The target is chorismate pyruvate-lyase from Gammaproteobacteria.

Target sequence: MNSPSNEIDIADPDLRWFDAGVAPPSLDPEQIALLSDPDSLTQHLIEISDHSFLVELKQEGWQTLASSVLRKTFGPVSSAHRFWSRKTVLLSDNEPVVLAHSLLPEHSLSSPLAEIPRLGVEPLGAFLFKQADLRRESFQLAESSAGYWGRRSMFFTASKPIMVAEFFNPGRKLNRLLMKIAGTEVSGMSIF

Starting binder sequence: EYTLRLLRSSPLRGIFIVPRRLYDRFKDFMERYLEEEGVRVDSFAFYVGDEAVVLVKVEKFSEPLSEEERAEKARSVMKRIFEEFEERLR

The predicted pose of the binder on its target:
């Protein structure tokens, strides 16, 4: 049974992150639609679950980021700047579907984001989508040499950044989510 | 040898797959069509190989509509965008 490892994170060297607006060549359009869907992933997972939706907290704590490229996405921060790192697994009917990883820079740790270290098993997405001034940058997409797909986006509330990434476990539940979000072809033609 | 495709997962959403070389023309056409129809959308696109995947979500209509009317108008608008653009390629 393959599932996202709690060792996978935003800075994993096995991930290849693509620029905004560019998708990994291995993805088809339906997969791109799934990964770039702007709505609450938590709500989508609840809606495809027959019996349960659960969040498991895997890791949480302060860390620094070695990657200067990654650090700079948060603005001018030093290599010693701390980030609250939070990793959770989202399960549909006891099947792990998504590993979520968020990075909250210490300078963002104030209302409303100060609640994030206290979320426990509350879904981060549900918390963020309640914020009336929430703004999100376009998704960047990734593929892993280990066969996982990822997406990440910078969110802003109260003008404070938090990066959220999700890594998707191939399997039956992911396929169901894919069909829900991408839907079916209703028109098509060949062009020469 | 490329395809023009429209996928639909819900009444307010559409996914157009267009040849990358036609994306700018498609985007310009879609934006003008939506303006004429009084429909505001969120849209974004990803390039993958020789294709552009254009994701569209209807946000607002210029006139008040019930939920059923919104769903039907969104469905119709997406399909007409596909059909009208296809006609321009012939």
């Amino acid at each position: 049974m393959n599932s996202p490892s709690n060792e996978i994170d935003i800075a994993d060297p096995d991930l290849r992150w693509f620029d905004a607006g560019v998708a990994p060549p291995s993805l088809d359009p339906e997969q791109i639609a799934l990964l770039s869907d702007p709505d609450s992933l938590t709500q989508h997972l609840i809606e495809i679950s027959d019996h349960s939706f659960l969040v498991e907290l895997k890791q949480e704590g302060w860390q620094t980021l070695a990657s200067s490229v990654l650090r700079k996405t948060f603005g001018p921060v030093s290599s010693a700047h701390r980030f609250w790192s939070r990793k959770t697994v989202l399960l549909s009917d006891n099947e792990p579907v998504v590993l979520a990883h968020s990075l909250l820079p210490e300078h963002s740790l104030s209302s409303p984001l100060a609640e994030i270290p206290r979320l426990g098993v509350e879904p981060l997405g549900a918390f963020l989508f309640k914020q009336a001034d929430l703004r999100r940058e376009s998704f960047q997409l990734a593929e892993s040499s280990a066969g996982y797909w990822g997406r990440r986006s910078m969110f802003f509330t109260a003008s404070k950044p938090i990066m959220v990434a999700e890594f998707f476990n191939p399997g039956r539940k992911l396929n169901r989510l894919l069909m829900k979000i991408a839907g079916t072809e209703v028109s098509g033609m060949s062009i020469f | 040898e490329y395809t023009l495709r429209l996928l639909r997962s819900s009444p307010l959403r559409g996914i157009f797959i267009v040849p990358r070389r036609l994306y700018d023309r498609f985007k310009d056409f879609m934006e003008r069509y939506l303006e004429e129809e009084g429909v505001r959308v969120d849209s974004f696109a990803f390039y993958v190989g020789d294709e552009a995947v254009v994701l569209v979500k209807v946000e607002k209509f210029s006139e008040p509509l019930s939920e059923e009317e919104r769903a039907e108008k969104a469905r119709s608008v997406m399909k007409r965008i596909f059909e009208e653009f296809e006609e321009r390629l012939r």

Every structure and change in binding described here is computed, not measured.

## Mutant 1

Claim: the p.Leu6Met and p.Pro19Ile mutant and the starting binder are predicted to bind the target about equally. True or false?

Result: False; predicted binding is far worse, so the start remains the running best. There, binder Leu6 in strand 1 forms backbone hydrogen bonds with target Val186 and Ser187, and binder Pro19 in strand 2 rests against target Ile191. The mutant cannot be placed reliably on the target, so contacts cannot explain the loss.

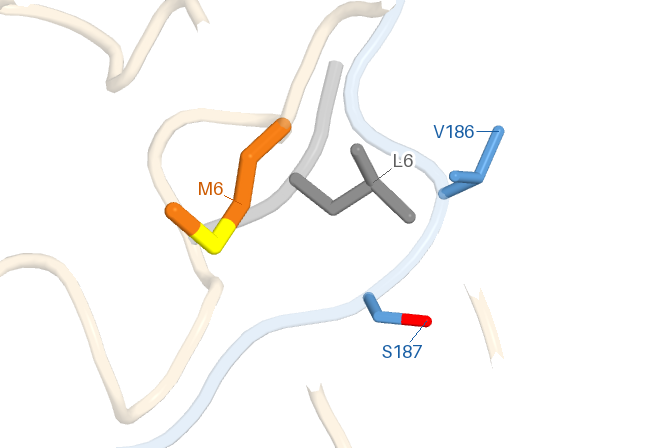
The p.Leu6Met substitution is overlaid on the earlier pose, with the old side chain gray, the new one orange, and target Val186 and Ser187 blue. Throughout, dashed lines are the polar contacts of just the one model drawn; a bond that most other predictions lack is treated as absent in the text.

## Mutant 2

Is predicted binding tighter or looser after p.Tyr47Leu?

Result: Neither, really, and the running best keeps Tyr47. In strand 3, tyrosine and leucine make the same backbone hydrogen bonds with target Gly21 and Ala23. This position probably contributes through its main chain.

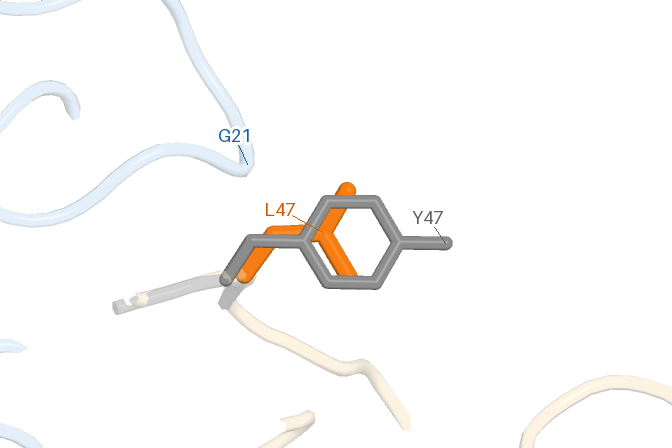
The p.Tyr47Leu substitution is shown beside target Gly21.

## Mutant 3

Is the mutant with p.Tyr2Met and p.Ile15Val predicted to bind more tightly than the running best?

Result: No, far less tightly, and both are dropped. Binder Tyr2 in strand 1 pairs its backbone with target Ile191, while binder Ile15 in strand 2 lies against target Ala33 and Ala182. Shorter valine may cover these alanines less well, but the mutant's placement is too uncertain to tell.

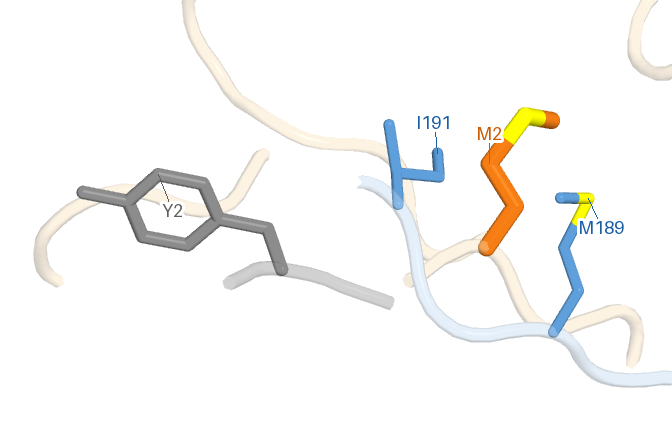
The p.Tyr2Met substitution is overlaid on the earlier pose near target Met189 and Ile191.

## Mutant 4

What's the likely effect of p.Ile15Glu with p.Val48Leu?

Result: A large predicted loss in binding; neither is kept. Glutamate would bring a charge to the target alanines that binder Ile15 covers. In strand 3, leucine might crowd target Pro25 and Ile32, which binder Val48 touches. Without a dependable model of the complex, both explanations are conjecture.

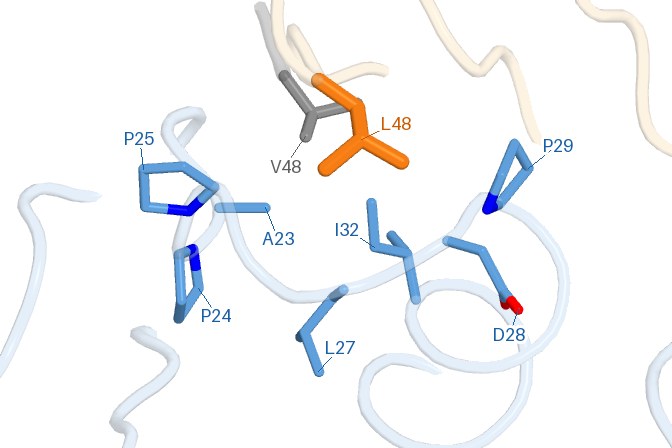
The p.Val48Leu substitution is overlaid on the earlier pose among target residues including Pro25, Pro29 and Ile32.

## Mutant 5

Claim: p.Tyr2Phe with p.Ile15Val leaves predicted binding about equal to that of the running best. True or false?

Result: False; predicted binding is worse, and the running best stands. The binder loses only a hydroxyl near target Ile191 and one carbon near target Ala33, yet no trustworthy complex emerges. Both Val15 mutants fare poorly, which casts suspicion on valine, although neither isolates it.

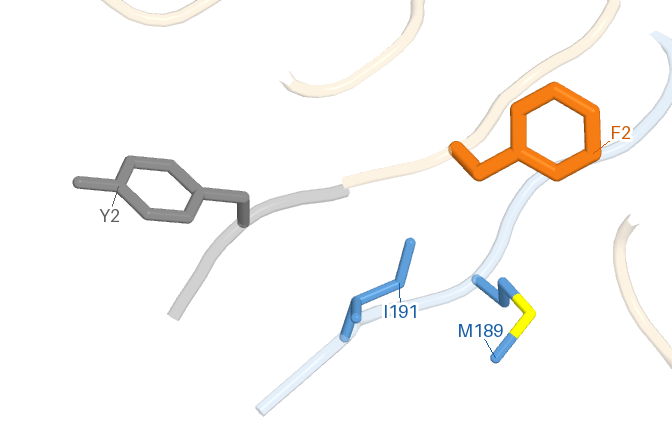
The p.Tyr2Phe substitution is overlaid on the earlier pose beside target Met189 and Ile191.

## Mutant 6

Is predicted binding tighter or looser after p.Leu4Glu and p.Ala45Leu?

Result: Looser, so both are discarded. Binder Leu4 in strand 1 bonds to the backbone of target Met189 and leans on target Ile191, whereas binder Ala45 in strand 3 only grazes target Gly21. A carboxylate probably suits the hydrophobic isoleucine poorly, but the new contacts are uncertain and either substitution could be responsible.

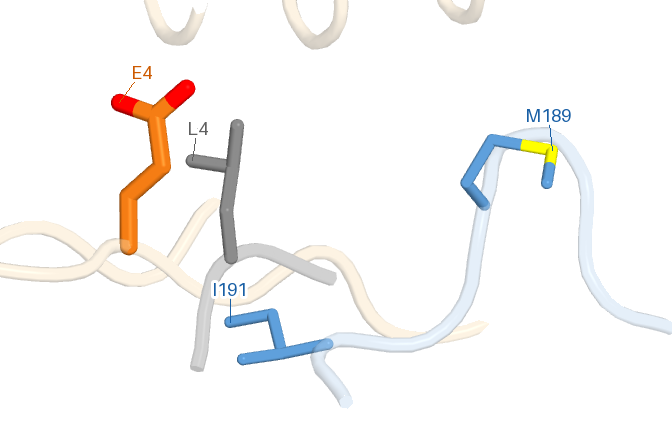
The p.Leu4Glu substitution is shown with target Met189 and Ile191.

## Mutant 7

Is the p.Arg8Gln mutant predicted to bind more tightly than the running best?

Result: Yes, and it becomes the running best. Like arginine, glutamine in strand 1 makes a backbone hydrogen bond with target Thr184 and touches target Val186. Removing the positive charge may help, but the unchanged contacts do not explain the gain.

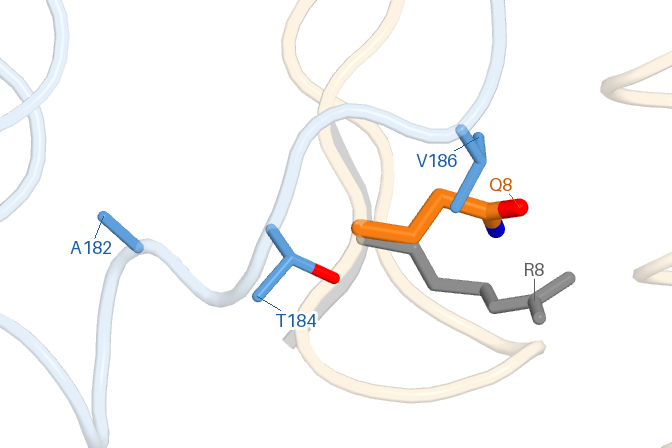
The p.Arg8Gln substitution is shown with target Ala182, Thr184 and Val186.

## Mutant 8

What's the likely effect of p.Glu1Ser with p.Phe46Val?

Result: A large predicted gain in binding; both are carried forward. At the binder's N terminus, serine keeps glutamate's contact with target Phe192 but not with Ile191. In strand 3, valine retains target Val22, Ala23 and Ile32 while giving up Gly21, Ser36 and Leu141. A compact hydrophobic side chain may fit this patch more easily, although the pair's effects cannot be separated.

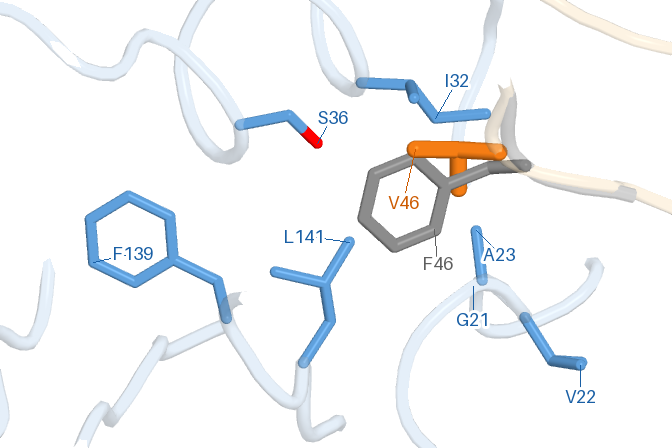
The p.Phe46Val substitution is shown among target residues including Val22, Ala23, Ile32 and Leu141.

## Mutant 9

Claim: the p.Val46Trp mutant and the running best are predicted to bind about equally. True or false?

Result: False; predicted binding is far worse, and binder Val46 stays. Tryptophan keeps valine's contacts, reaches target Gly21, Phe139 and Leu141, and hydrogen-bonds to target Ser36. Meanwhile, binder Phe44 leaves Ser36 for target Gly21 and Ser138. The bulky ring seems to disturb the surrounding fit, showing that more contact need not be better.

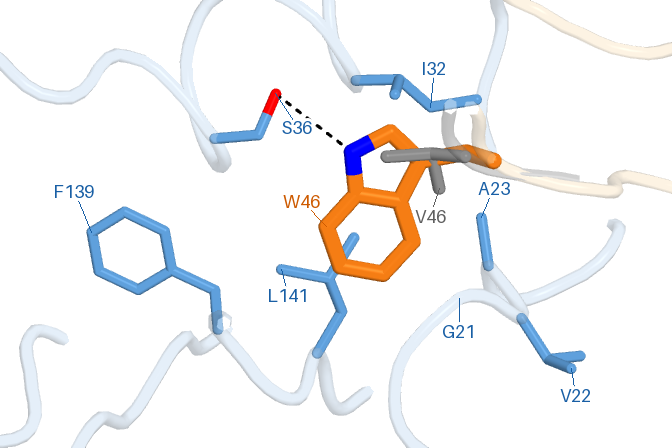
The p.Val46Trp substitution is shown among target residues including Ile32, Ser36, Phe139 and Leu141.

## Mutant 10

Is predicted binding tighter or looser after p.Ser9Trp and p.Val46Met?

Result: Much looser; neither is retained. Binder Ser9, in the loop after strand 1, hydrogen-bonds to the backbone of target Lys180 and Ile181. Tryptophan replaces its hydroxyl with a large ring, and methionine lengthens the side chain facing target Ile32. Crowding at either site is plausible, but the bound arrangement is unresolved.

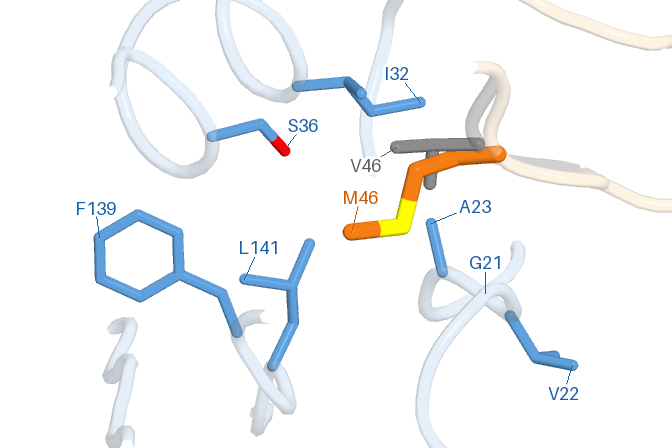
The p.Val46Met substitution is shown among target residues including Val22, Ala23 and Ile32.

## Mutant 11

Is the mutant with p.Ile15Met and p.Tyr47Ile predicted to bind more tightly than the running best?

Result: No, far less tightly, and it is set aside. Binder Met15 still touches target Ala33 but trades Ala182 for Pro29, while binder Ile47 preserves the backbone bonds. Since position 47 tolerates leucine, methionine is the likelier cause, though isoleucine's different branching could also matter.

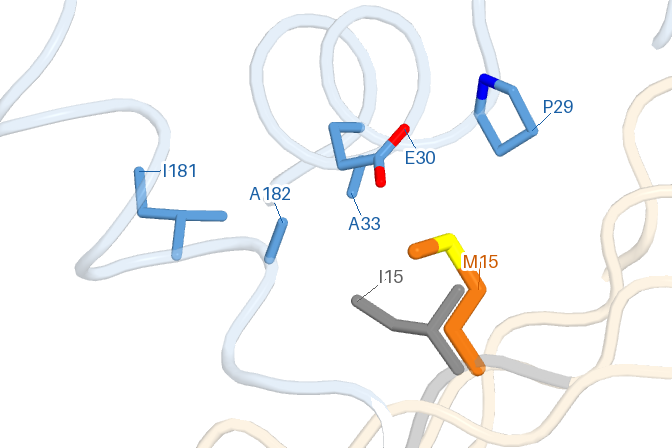
The p.Ile15Met substitution is shown among target residues including Pro29, Ala33 and Ala182.

## Mutant 12

What's the likely effect of p.Ser9Leu?

Result: A large predicted loss in binding, so serine stays. Leucine touches target Ala182, but its side chain cannot hydrogen-bond to target Lys180 and Ile181. Binder Tyr2 and Leu4 also lose their backbone bonds to target Ile191 and Met189, and binder Arg5 loses its salt bridge to target Glu30. The small serine appears to help seat the whole strand.

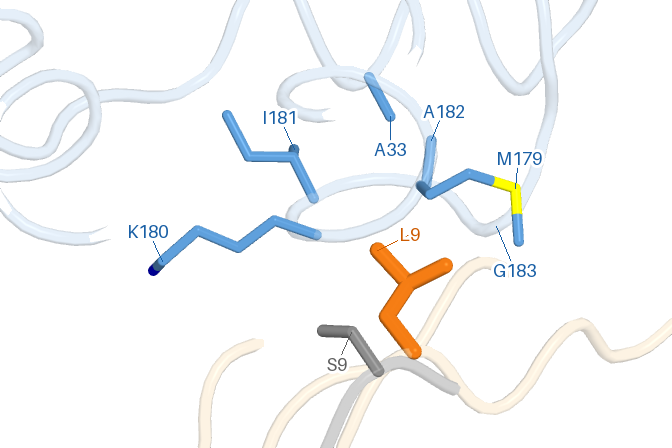
The p.Ser9Leu substitution is shown among target residues including Lys180, Ile181 and Ala182.

## Mutant 13

Claim: p.Phe44Ile with p.Glu86Val leaves predicted binding about equal to that of the running best. True or false?

Result: False; predicted binding is better, and both join the running best. In strand 3, isoleucine meets target Pro38 in place of phenylalanine's contact with Ser36. In helix 2, valine keeps glutamate's contact with target Met189 and may suit that nonpolar neighbour better. Either substitution could supply the gain.

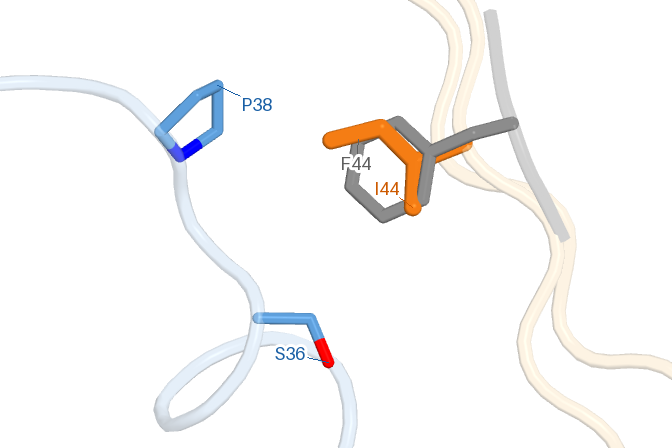
The p.Phe44Ile substitution is shown with target Ser36 and Pro38.

## Mutant 14

Is predicted binding tighter or looser after p.Arg5Met and p.Leu89Pro?

Result: Much looser; the running best is unchanged. In strand 1, methionine touches target Val186 but forfeits arginine's salt bridges to target Glu30 and Glu185, and binder Leu6 loses its hold on Val186. Binder position 89 has no lasting target contact before or after, though proline could disrupt helix 2. The lost charge pairing is a plausible cause but is not isolated.

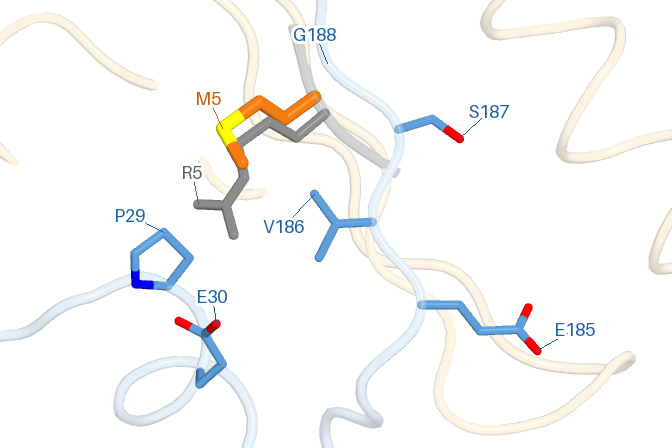
The p.Arg5Met substitution is shown among target residues including Glu30, Glu185 and Val186.

## Mutant 15

Is the mutant with p.Leu7Ser and p.Ser9Leu predicted to bind more tightly than the running best?

Result: No, far less tightly, and both are dropped. Binder Leu7 in strand 1 lies against target Glu30, Thr184 and Glu185, whereas serine merely brushes the surface. Binder Leu9 touches target Lys180 through Gly183 without serine's hydrogen bonds. Because p.Ser9Leu is very costly alone, the share due to position 7 is unclear.

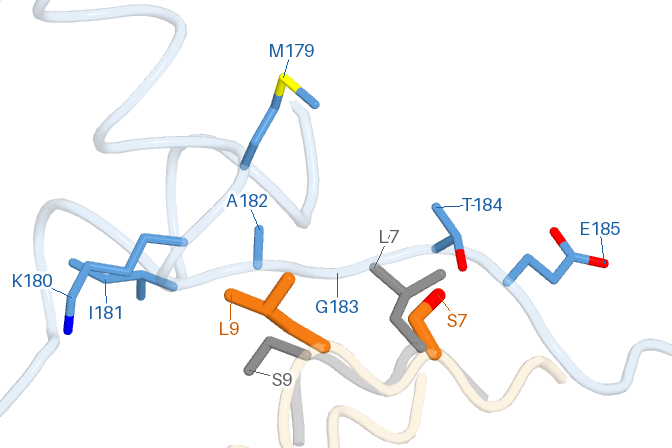
The p.Ser9Leu and p.Leu7Ser substitutions are shown with target Met179 through Glu185.

## Mutant 16

What's the likely effect of p.Ile17Thr with p.Lys57Glu?

Result: A large predicted loss in binding; neither is kept. In strand 2, threonine scarcely reaches target Pro29, where isoleucine rests. In strand 4, glutamate replaces lysine's salt bridge to target Asp39 with a pairing of like charges. Strand 1 also slips, with binder Tyr2 bonding to target Met189 instead of Ile191. Repulsion and lost packing may both contribute.

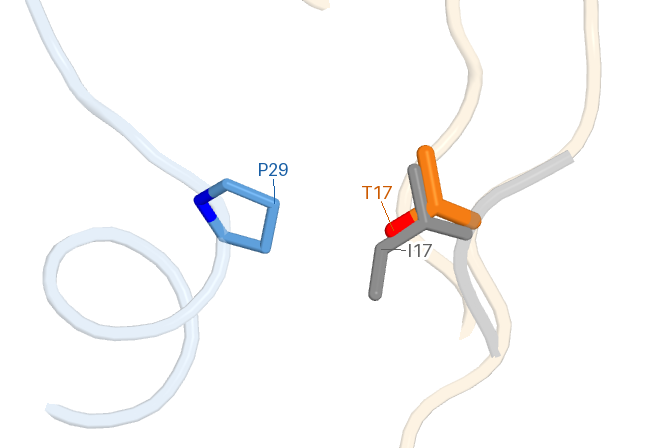
The p.Ile17Thr substitution is shown beside target Pro29.

## What the predictions favor

The overall best is mutant 13, which carries p.Glu1Ser, p.Arg8Gln, p.Phe44Ile, p.Phe46Val and p.Glu86Val. Its interface is modelled with confidence, and it is predicted to bind far better than the start.

Final binder sequence: SYTLRLLQSSPLRGIFIVPRRLYDRFKDFMERYLEEEGVRVDSIAVYVGDEAVVLVKVEKFSEPLSEEERAEKARSVMKRIFEEFVERLR

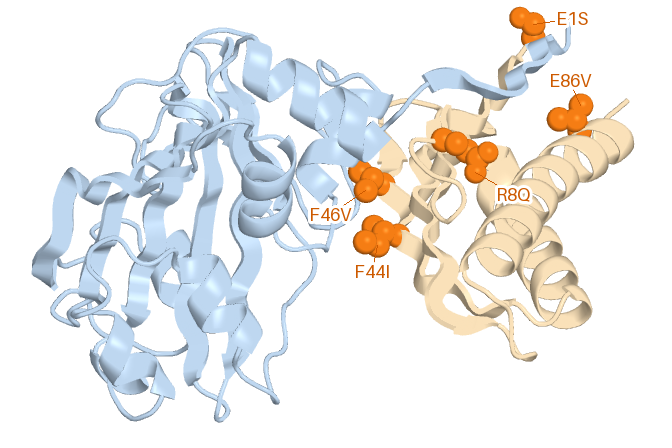
The final complex shows the target in pale blue and the binder in pale orange, with side chains that differ from the start as orange spheres.

The predictions favor a binder whose positions 2, 4, 6 and 8 pair through the backbone with the target strand from Thr184 to Ile191, while position 47 pairs with target Gly21 and Ala23. They favor a small hydrogen-bonding serine at binder position 9 and a compact hydrophobic residue at 46, the two preferences best supported by single substitutions and their contacts. Glutamine is also preferred to arginine at 8.

Paired substitutions and modelled contacts further suggest keeping binder Ile15 against target Ala33 and Ala182, with nonpolar side chains at 4, 7, 17, 44, 48 and 86. Positive charges meet the target's acids: binder Arg5 faces Glu30 and Glu185, binder Lys57 faces Asp39, and the untested binder Arg13 faces Asp37 and Asp39. The predictions disfavor bulk at 9 and 46 and, less certainly, acids at 4, 15 and 57 or loss of the charge at 5.